The target is a YdhG-like domain-containing protein from Rhodobacterales.

Target sequence: MAEDPDSYIADQPVAQARALRRLRNFLADRIAHAGVAVEEAMSYGMPGFRVLSGPGRGKMLLGYAGWQAHLAIYPHSGSVLAQMHAETRGMSQTNSALHVAIGDLPPEAVVDRMIQLRLQEIGRPPAP

Starting antibody Fv, with heavy (HC) and light (LC) chains each numbered sequentially: VH: QVQLVQSGAEVKKPGASVKVSCKASGYTSTWYVINWVRQAPGQGLEWMGWIFAANGVTNYAQKVQGRVTMTADTSTSTAYMDLRSLRSDDTAVYYCARTNLFSSGLAADVWGQGTTVTVSS VL: DIVMTQTPLSLSVTPGQPASISCKSSQSLVDDDGNNLLYWYLQKPGQPPQLLIYKASNRASGVPDRFSGSGSGTDFTLKISRVEAEDVGIYYCMQARQEPFTFGQGTKVEIK

This is the structural model for those sequences.
Amino acid sequence: MAEDPDSYIADQPVAQARALRRLRNFLADRIAHAGVAVEEAMSYGMPGFRVLSGPGRGKMLLGYAGWQAHLAIYPHSGSVLAQMHAETRGMSQTNSALHVAIGDLPPEAVVDRMIQLRLQEIGRPPAP
Amino acid sequence: QVQLVQSGAEVKKPGASVKVSCKASGYTSTWYVINWVRQAPGQGLEWMGWIFAANGVTNYAQKVQGRVTMTADTSTSTAYMDLRSLRSDDTAVYYCARTNLFSSGLAADVWGQGTTVTVSS
Amino acid sequence: DIVMTQTPLSLSVTPGQPASISCKSSQSLVDDDGNNLLYWYLQKPGQPPQLLIYKASNRASGVPDRFSGSGSGTDFTLKISRVEAEDVGIYYCMQARQEPFTFGQGTKVEIK
């Protein structure tokens, strides 16, 4: 089991490993753009970005993984992608994963929206 | 190899400000956290805050909030800690320390050499 | 603020003998993922601190295996199985579970 994101990526087939490095850098850039401080971490055997401060500290903001036929981006939520139908029209996905073709990157606007919705979700609403 | 090199010692009067620099070498990524930790003479370690260099997000200890500003210049790989309204009890060695990106939980695995700041009348 | 209490505050050890340092926190240091956000640093004379142990039990890169960390929740221990002359200095535990991050008061380890 990989101990860190670099080890996880290095254990992937060459094409997936190259594509994952690009995806990791792309996601990191969008998270920085959103004004969130994060660390890279492994969660449930997959690499991702964990919030370092503020509401949601200690929670995974985004995860990613390589699969045989595609890469996946995980907002760590069953609800985020359900709120994004207009932004993700035509893209392969599950309830909790957005699929990305190996060698491609998703649109910046799609990832920015995913980050926005995930941040809202982990920013703890006040109790009624 | 990553190294953190800090600016030199400073002597200040009460009420003045000090700005300590911390330059990272051997690595040019903006994807890092710099902690600032100080140590008064003969005393233990006190965390002051950190900055996430990629986007400038900061987190300050309450004791110094309002008097400290932490910044990062990504073009020079240099972080700064500006402490204002200095008091004699701000006399300390100030360390910058970089968080290991893969260990989670803000472990600080690379430390600068320290900058002595003396505040005296 | 989470208060970190180290015992003993000073420890004099015959070379080659074991040493043990306790660190207790005023609140649990376990996060939602089960990690203990507790860290051990050594500050050798005239040097900046250096990381020994992260997340309670993991040795940092380059740290000899005579150093080991254990414990969970609020009670943590650093052990040195055979103290060597180069191990002298002040040992600090630190928590990163809750801001402000806080250090124990330090344990001075010296020979003899």

All structures and effects on binding described here are computed, not measured.

## Variant 1: HC W31Y

HC Trp31, in CDR-H1, rests against target Ala28, Val38 and Phe49. Changing it to tyrosine is predicted to be harmful, so the starting design remains the current lead. The variant has no reliable placement on the target, but a smaller, more polar ring probably covers this hydrophobic patch less well.

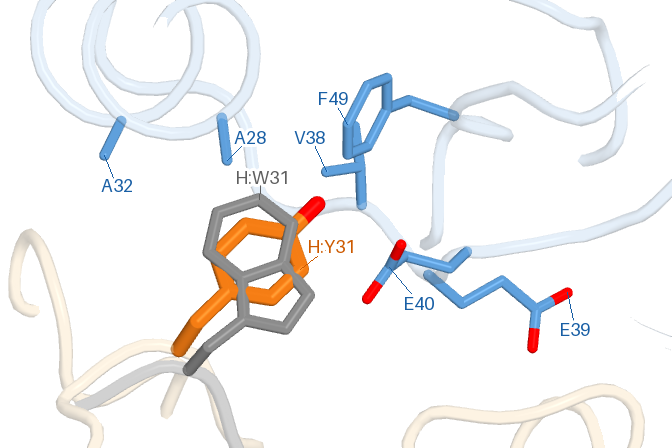
HC W31Y, with the old side chain gray, the new one orange and target residues, including Ala28, Val38 and Phe49, blue. Dashes in these pictures mark polar contacts in a single prediction; the text counts only contacts that most of the models share.

## Variant 2: LC E99P

LC Glu99, in CDR-L3, forms a salt bridge with target Arg57. Proline here is predicted to be harmful, and the binding geometry becomes uncertain. Losing the negative charge is a likely cause, and proline may also distort the loop.

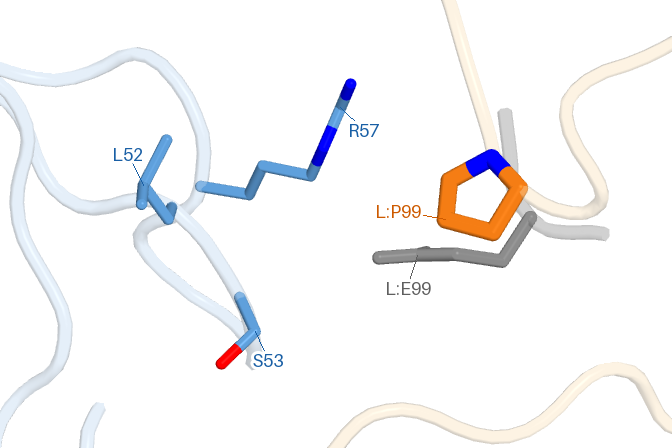
LC E99P near target Leu52, Ser53 and Arg57.

## Variant 3: LC R97Y

LC Arg97, in CDR-L3, hydrogen-bonds through its backbone to target Arg57, with their positive charges close together. The prediction for tyrosine is harmful. Removing a like charge might have been expected to help, and without a dependable structure the result is unexplained.

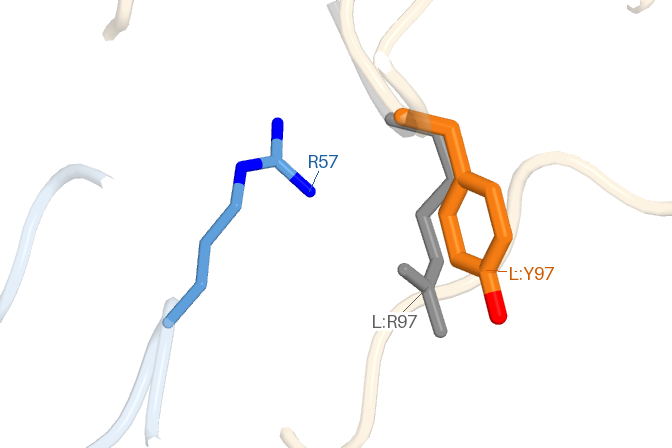
LC R97Y beside target Arg57.

## Variant 4: HC G105F

Phenylalanine replaces HC Gly105 in CDR-H3, whose backbone hydrogen-bonds to target Glu39. This mutation is predicted to be harmful. Its contacts are unclear, though a bulky, rigid ring may be hard to accommodate in this part of the loop.

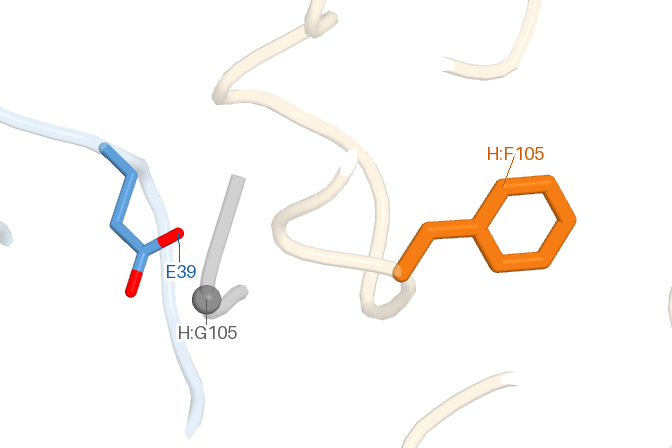
HC G105F laid onto the earlier design's pose, near target Glu39.

## Variant 5: HC W50Y

In CDR-H2, HC Trp50 lies across target Ala37, Leu52 and Ser53. Tyrosine is predicted to be harmful and leaves the complex poorly defined. Its single ring plausibly cannot span the surface that the indole covers.

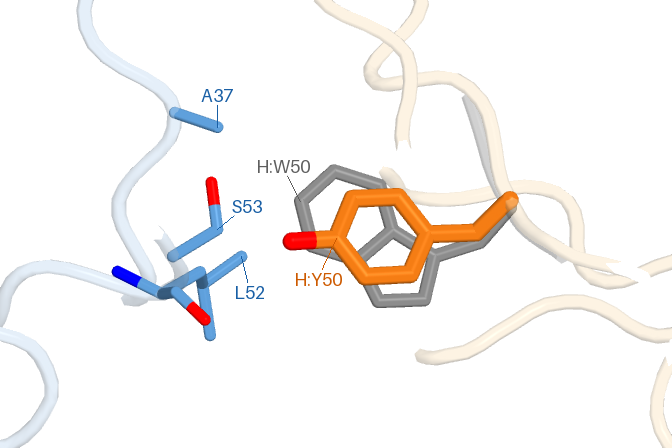
HC W50Y laid onto the earlier design's pose, with target Ala37, Leu52 and Ser53.

## Variant 6: LC E99D

Aspartate shortens LC Glu99, the salt-bridge partner of target Arg57, by one methylene. The change is predicted to be very helpful, and this variant becomes the current lead.

The salt bridge survives, while LC Arg97 no longer holds its charge close to target Arg57. In CDR-L1, LC Asp33 gains a hydrogen bond and packing with target Ser43. The shorter acid may let the light chain settle more favorably while keeping the charge pair.

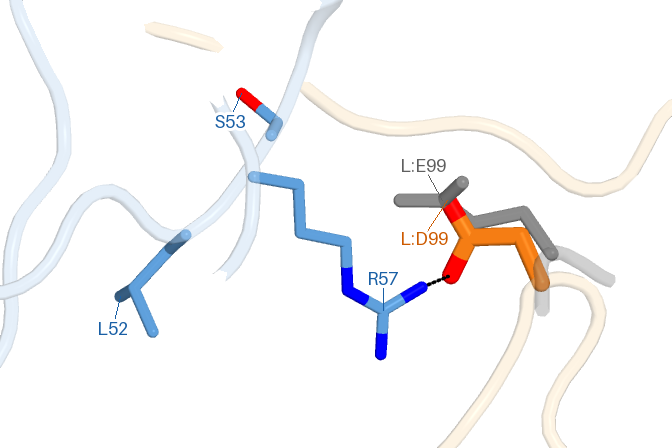
LC E99D with target Leu52, Ser53 and Arg57.

## Variant 7: HC N55Y

HC Asn55, in CDR-H2, hydrogen-bonds to the backbone of target Ala32 and Val36 and touches target Gly35. Tyrosine is predicted to be very harmful. No trustworthy pose emerges, but a large ring is unlikely to reproduce the bonds that a compact amide makes so close to the target's main chain.

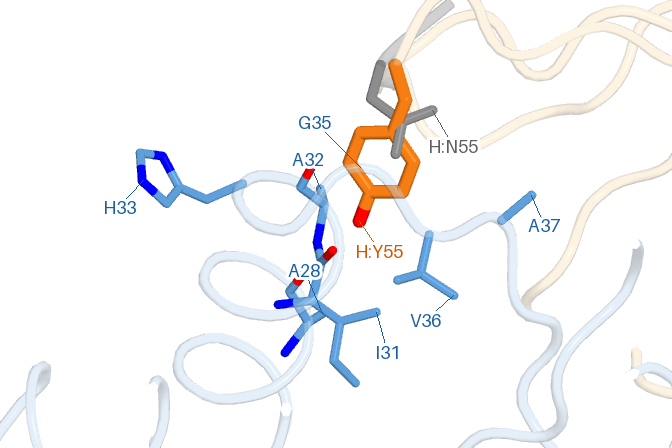
HC N55Y laid onto the earlier design's pose, by target Ala32, Gly35 and Val36.

## Variant 8: HC L101W + LC R97K

HC Leu101, in CDR-H3, sits against target Glu39 and shares a main-chain hydrogen bond with target Glu40. LC Arg97 only grazes target Arg57 in the current lead. Together, tryptophan and lysine at these positions are predicted to be very harmful, with no clear binding mode. Tryptophan may crowd the backbone pairing, but either mutation could be responsible.

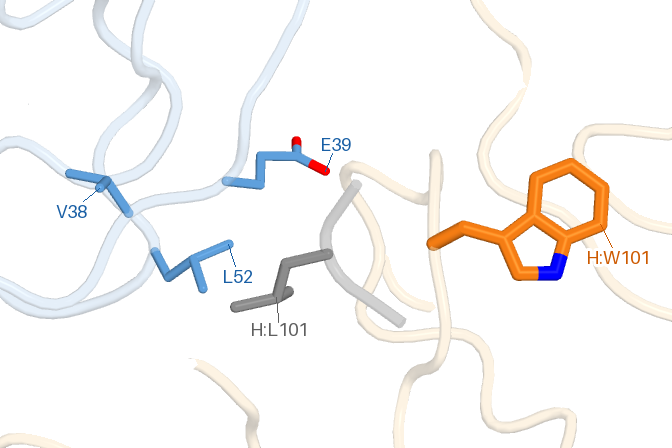
HC L101W laid onto the earlier design's pose, with target Val38, Glu39 and Leu52.

## Variant 9: HC N55W

Tryptophan takes the place of HC Asn55, the amide bonded to the backbone of target Ala32 and Val36. The predicted effect is very harmful, and the new contacts cannot be assigned. As with tyrosine, extra aromatic surface seems a poor trade for well-placed hydrogen bonds.

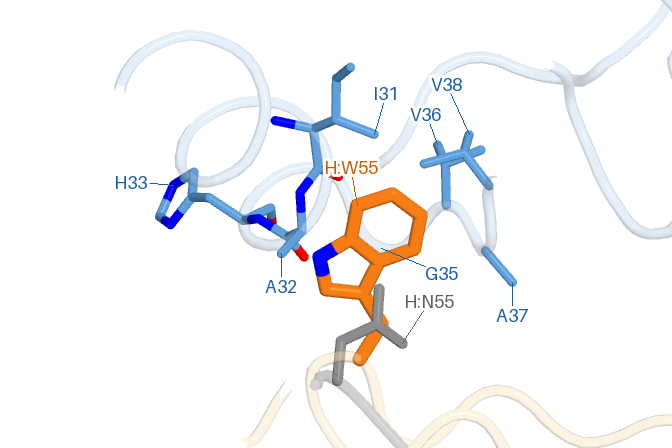
HC N55W laid onto the earlier design's pose, near target Ala32, Gly35 and Val36.

## Variant 10: HC V33L + LC Q98E

HC Val33, in CDR-H1, scarcely reaches target Leu52, and LC Gln98, in CDR-L3, just brushes target Arg57. Leucine and glutamate together are predicted to be helpful, and both join the current lead.

HC Leu33 now packs against target Leu52. LC Glu98 remains at the fringe of target Arg57, to which LC Arg97 again brings a like charge. Better hydrophobic filling and longer-range attraction are both plausible reasons, and neither mutation is tested alone.

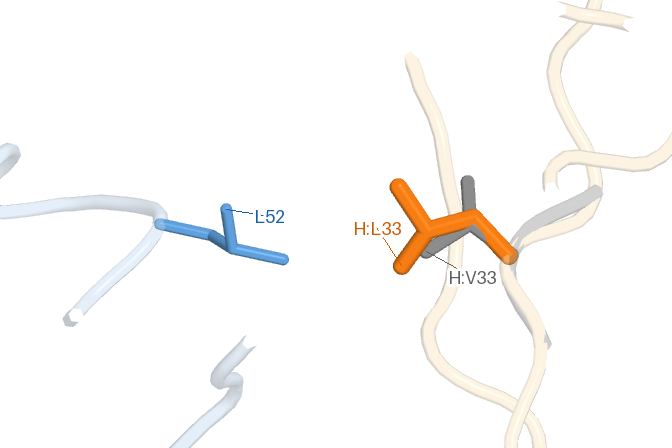
HC V33L beside target Leu52.

## Variant 11: HC S103Y

HC Ser103, in CDR-H3, has no lasting contact with the target. Tyrosine is predicted to be harmless but brings no gain, so the current lead stands. The ring finds no stable partner either, which probably explains the indifference.

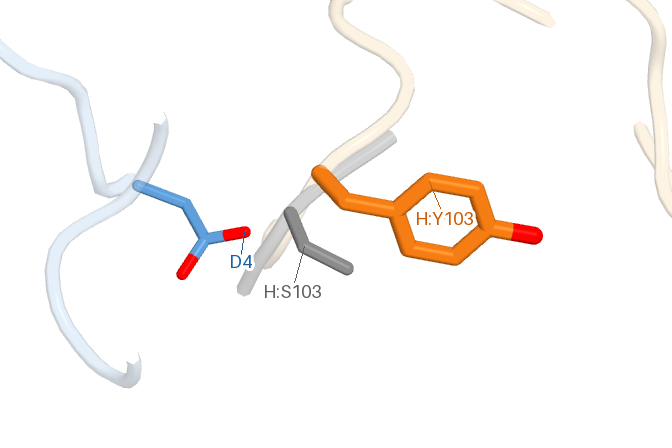
HC S103Y with target Asp4.

## Variant 12: HC W31Y + LC R97W

Tyrosine replaces HC Trp31 over target Ala28, Val38 and Phe49, while tryptophan replaces LC Arg97, whose backbone bonds to target Arg57. The pair is predicted to be very harmful and yields no convincing pose. HC W31Y was already unfavorable alone in the starting design, so it likely contributes. The share of LC R97W is unknown.

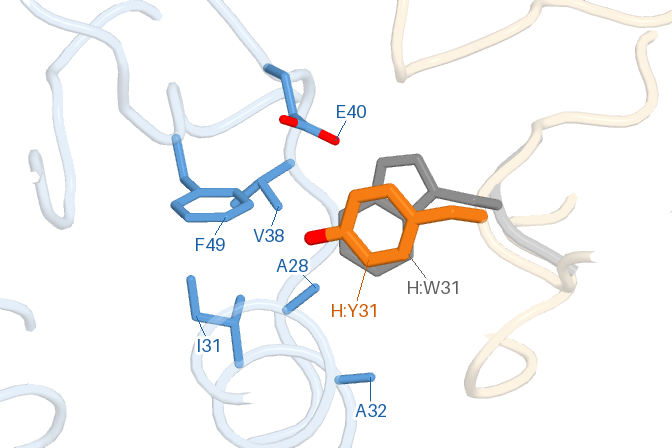
HC W31Y among target Ala28, Ile31, Val38 and Phe49.

## Variant 13: HC S103G

Glycine removes the side chain of HC Ser103, which has no regular target partner. This is predicted to be harmless, about level with the current lead, and is not carried forward. HC Gly103 only skims target Glu40, consistent with a position that contributes little.

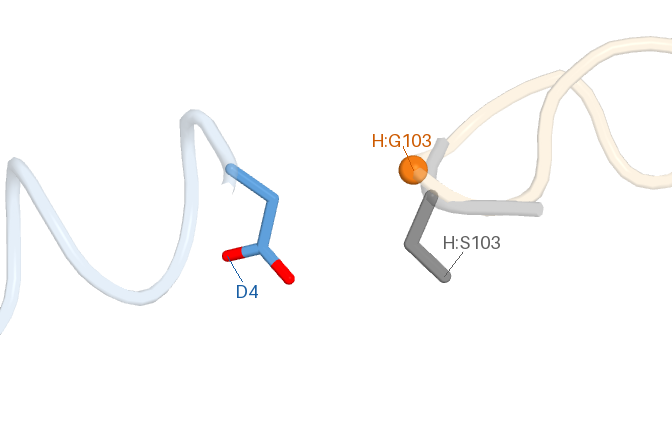
HC S103G with target Asp4.

## Variant 14: HC L33F

HC Leu33 rests on target Leu52. Enlarging it to phenylalanine is predicted to be very harmful. The pose is unreliable, but a site that accepts valine and leucine may lack room for a flat, rigid ring.

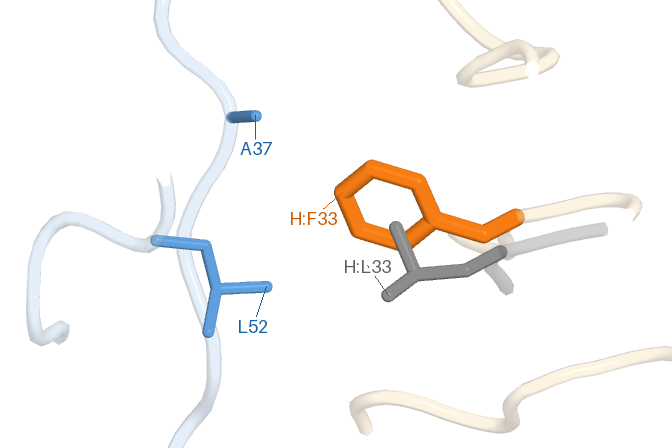
HC L33F near target Ala37 and Leu52.

## Variant 15: HC F102R

HC Phe102, in CDR-H3, leans on target Glu40. Arginine is predicted to be helpful, making this variant the current lead.

HC Arg102 keeps the packing, adds a salt bridge with target Glu40 and hydrogen-bonds to target Asn25. A long, charged side chain appears to suit this polar patch better than a hydrophobic ring, despite the like charge of nearby target Arg24.

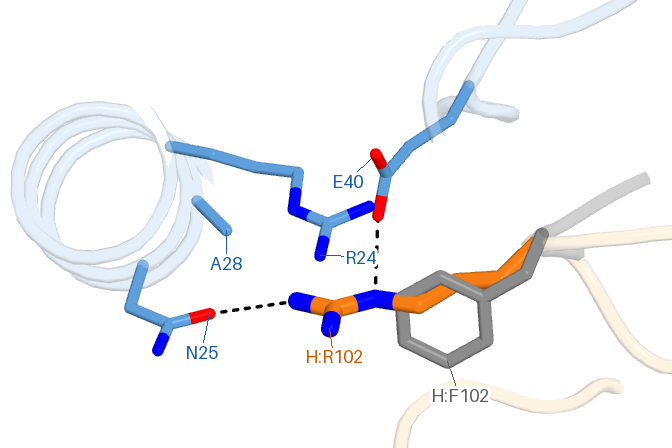
HC F102R with target Arg24, Asn25, Ala28 and Glu40.

## Variant 16: HC N59Y + HC G105K

HC Asn59, in CDR-H2, contacts target Ser53, while HC Gly105 now only lightly touches target Glu39. Tyrosine and lysine together are predicted to be harmless, with no net benefit, and the current lead is retained.

HC Tyr59 hardly meets target Ser53, and HC Lys105 has no persistent partner. Elsewhere, HC Trp31 gains packing with target Ala32, as does HC Leu106 with target Glu39, and HC Ser104 hydrogen-bonds to the backbone of target Glu40. Gains and losses may cancel.

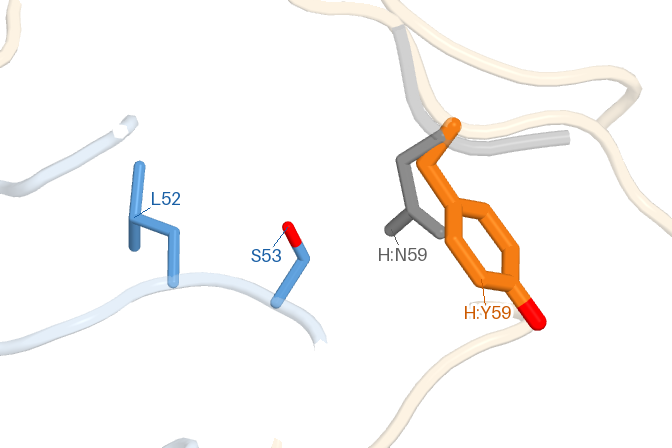
HC N59Y near target Leu52 and Ser53.

## Variant 17: HC G105E

Glutamate replaces HC Gly105 at the edge of target Glu39. The mutation is predicted to be harmful and is not kept. HC Glu105 makes no consistent contact, and HC Leu106 trades target Leu52 for Glu39. Lost hydrophobic packing, or repulsion from the acidic target strand, could account for the result.

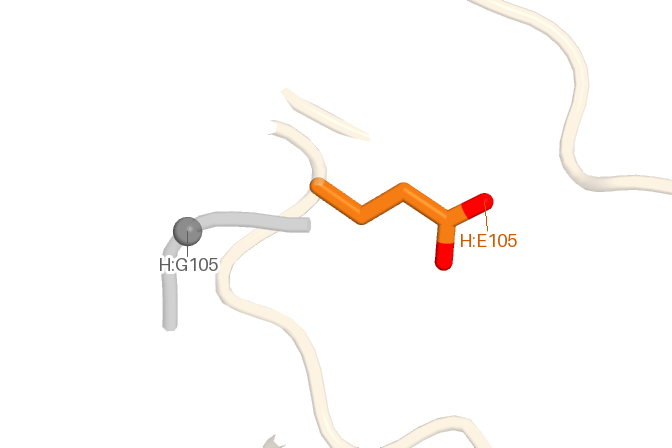
HC G105E, with the earlier binder laid onto the new pose.

## What the predictions favor

The best design overall is variant 15, carrying HC V33L + HC F102R + LC Q98E + LC E99D. It is predicted to bind far better than the starting design, with a confidently modelled interface.

Final sequence: VH: QVQLVQSGAEVKKPGASVKVSCKASGYTSTWYLINWVRQAPGQGLEWMGWIFAANGVTNYAQKVQGRVTMTADTSTSTAYMDLRSLRSDDTAVYYCARTNLRSSGLAADVWGQGTTVTVSS VL: DIVMTQTPLSLSVTPGQPASISCKSSQSLVDDDGNNLLYWYLQKPGQPPQLLIYKASNRASGVPDRFSGSGSGTDFTLKISRVEAEDVGIYYCMQAREDPFTFGQGTKVEIK

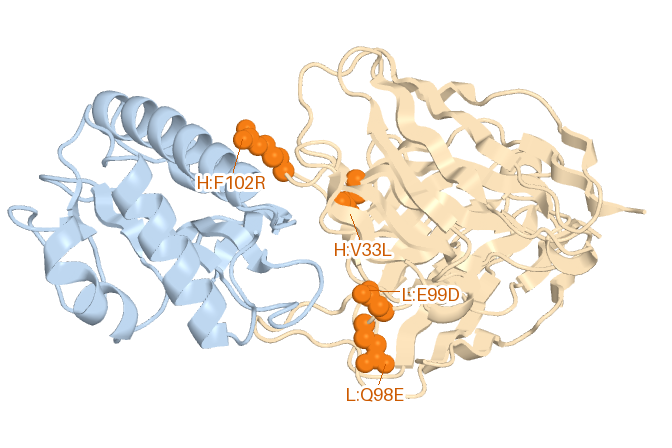
The final complex, with the target pale blue, the binder pale orange and side chains that differ from the start as orange spheres.

On the heavy chain, the predictions favor closely fitted hydrophobic contacts: HC Trp31 over target Ala28, Val38 and Phe49, HC Trp50 across target Ala37, Leu52 and Ser53, and aliphatic HC Leu33 and Leu101 against target Leu52. They also favor the compact amide of HC Asn55 against the target backbone, and HC Arg102 reaching target Glu40 and Asn25.

On the light chain, they favor acids facing the target's basic residues. The clearest gain comes from the short LC Asp99 at target Arg57. LC Asp32 and Asp33 pair with target Lys59 and Arg50 respectively, although neither is varied.

The predictions argue against shrinking either tryptophan to tyrosine, putting aromatic rings at HC 33, 55 or 105, or placing glutamate at HC 105 or proline at LC 99. They also favor keeping LC Arg97 despite its like-charged neighbor, though only its tyrosine replacement is tested alone. HC 103 tolerates both glycine and tyrosine, with no predicted gain from either.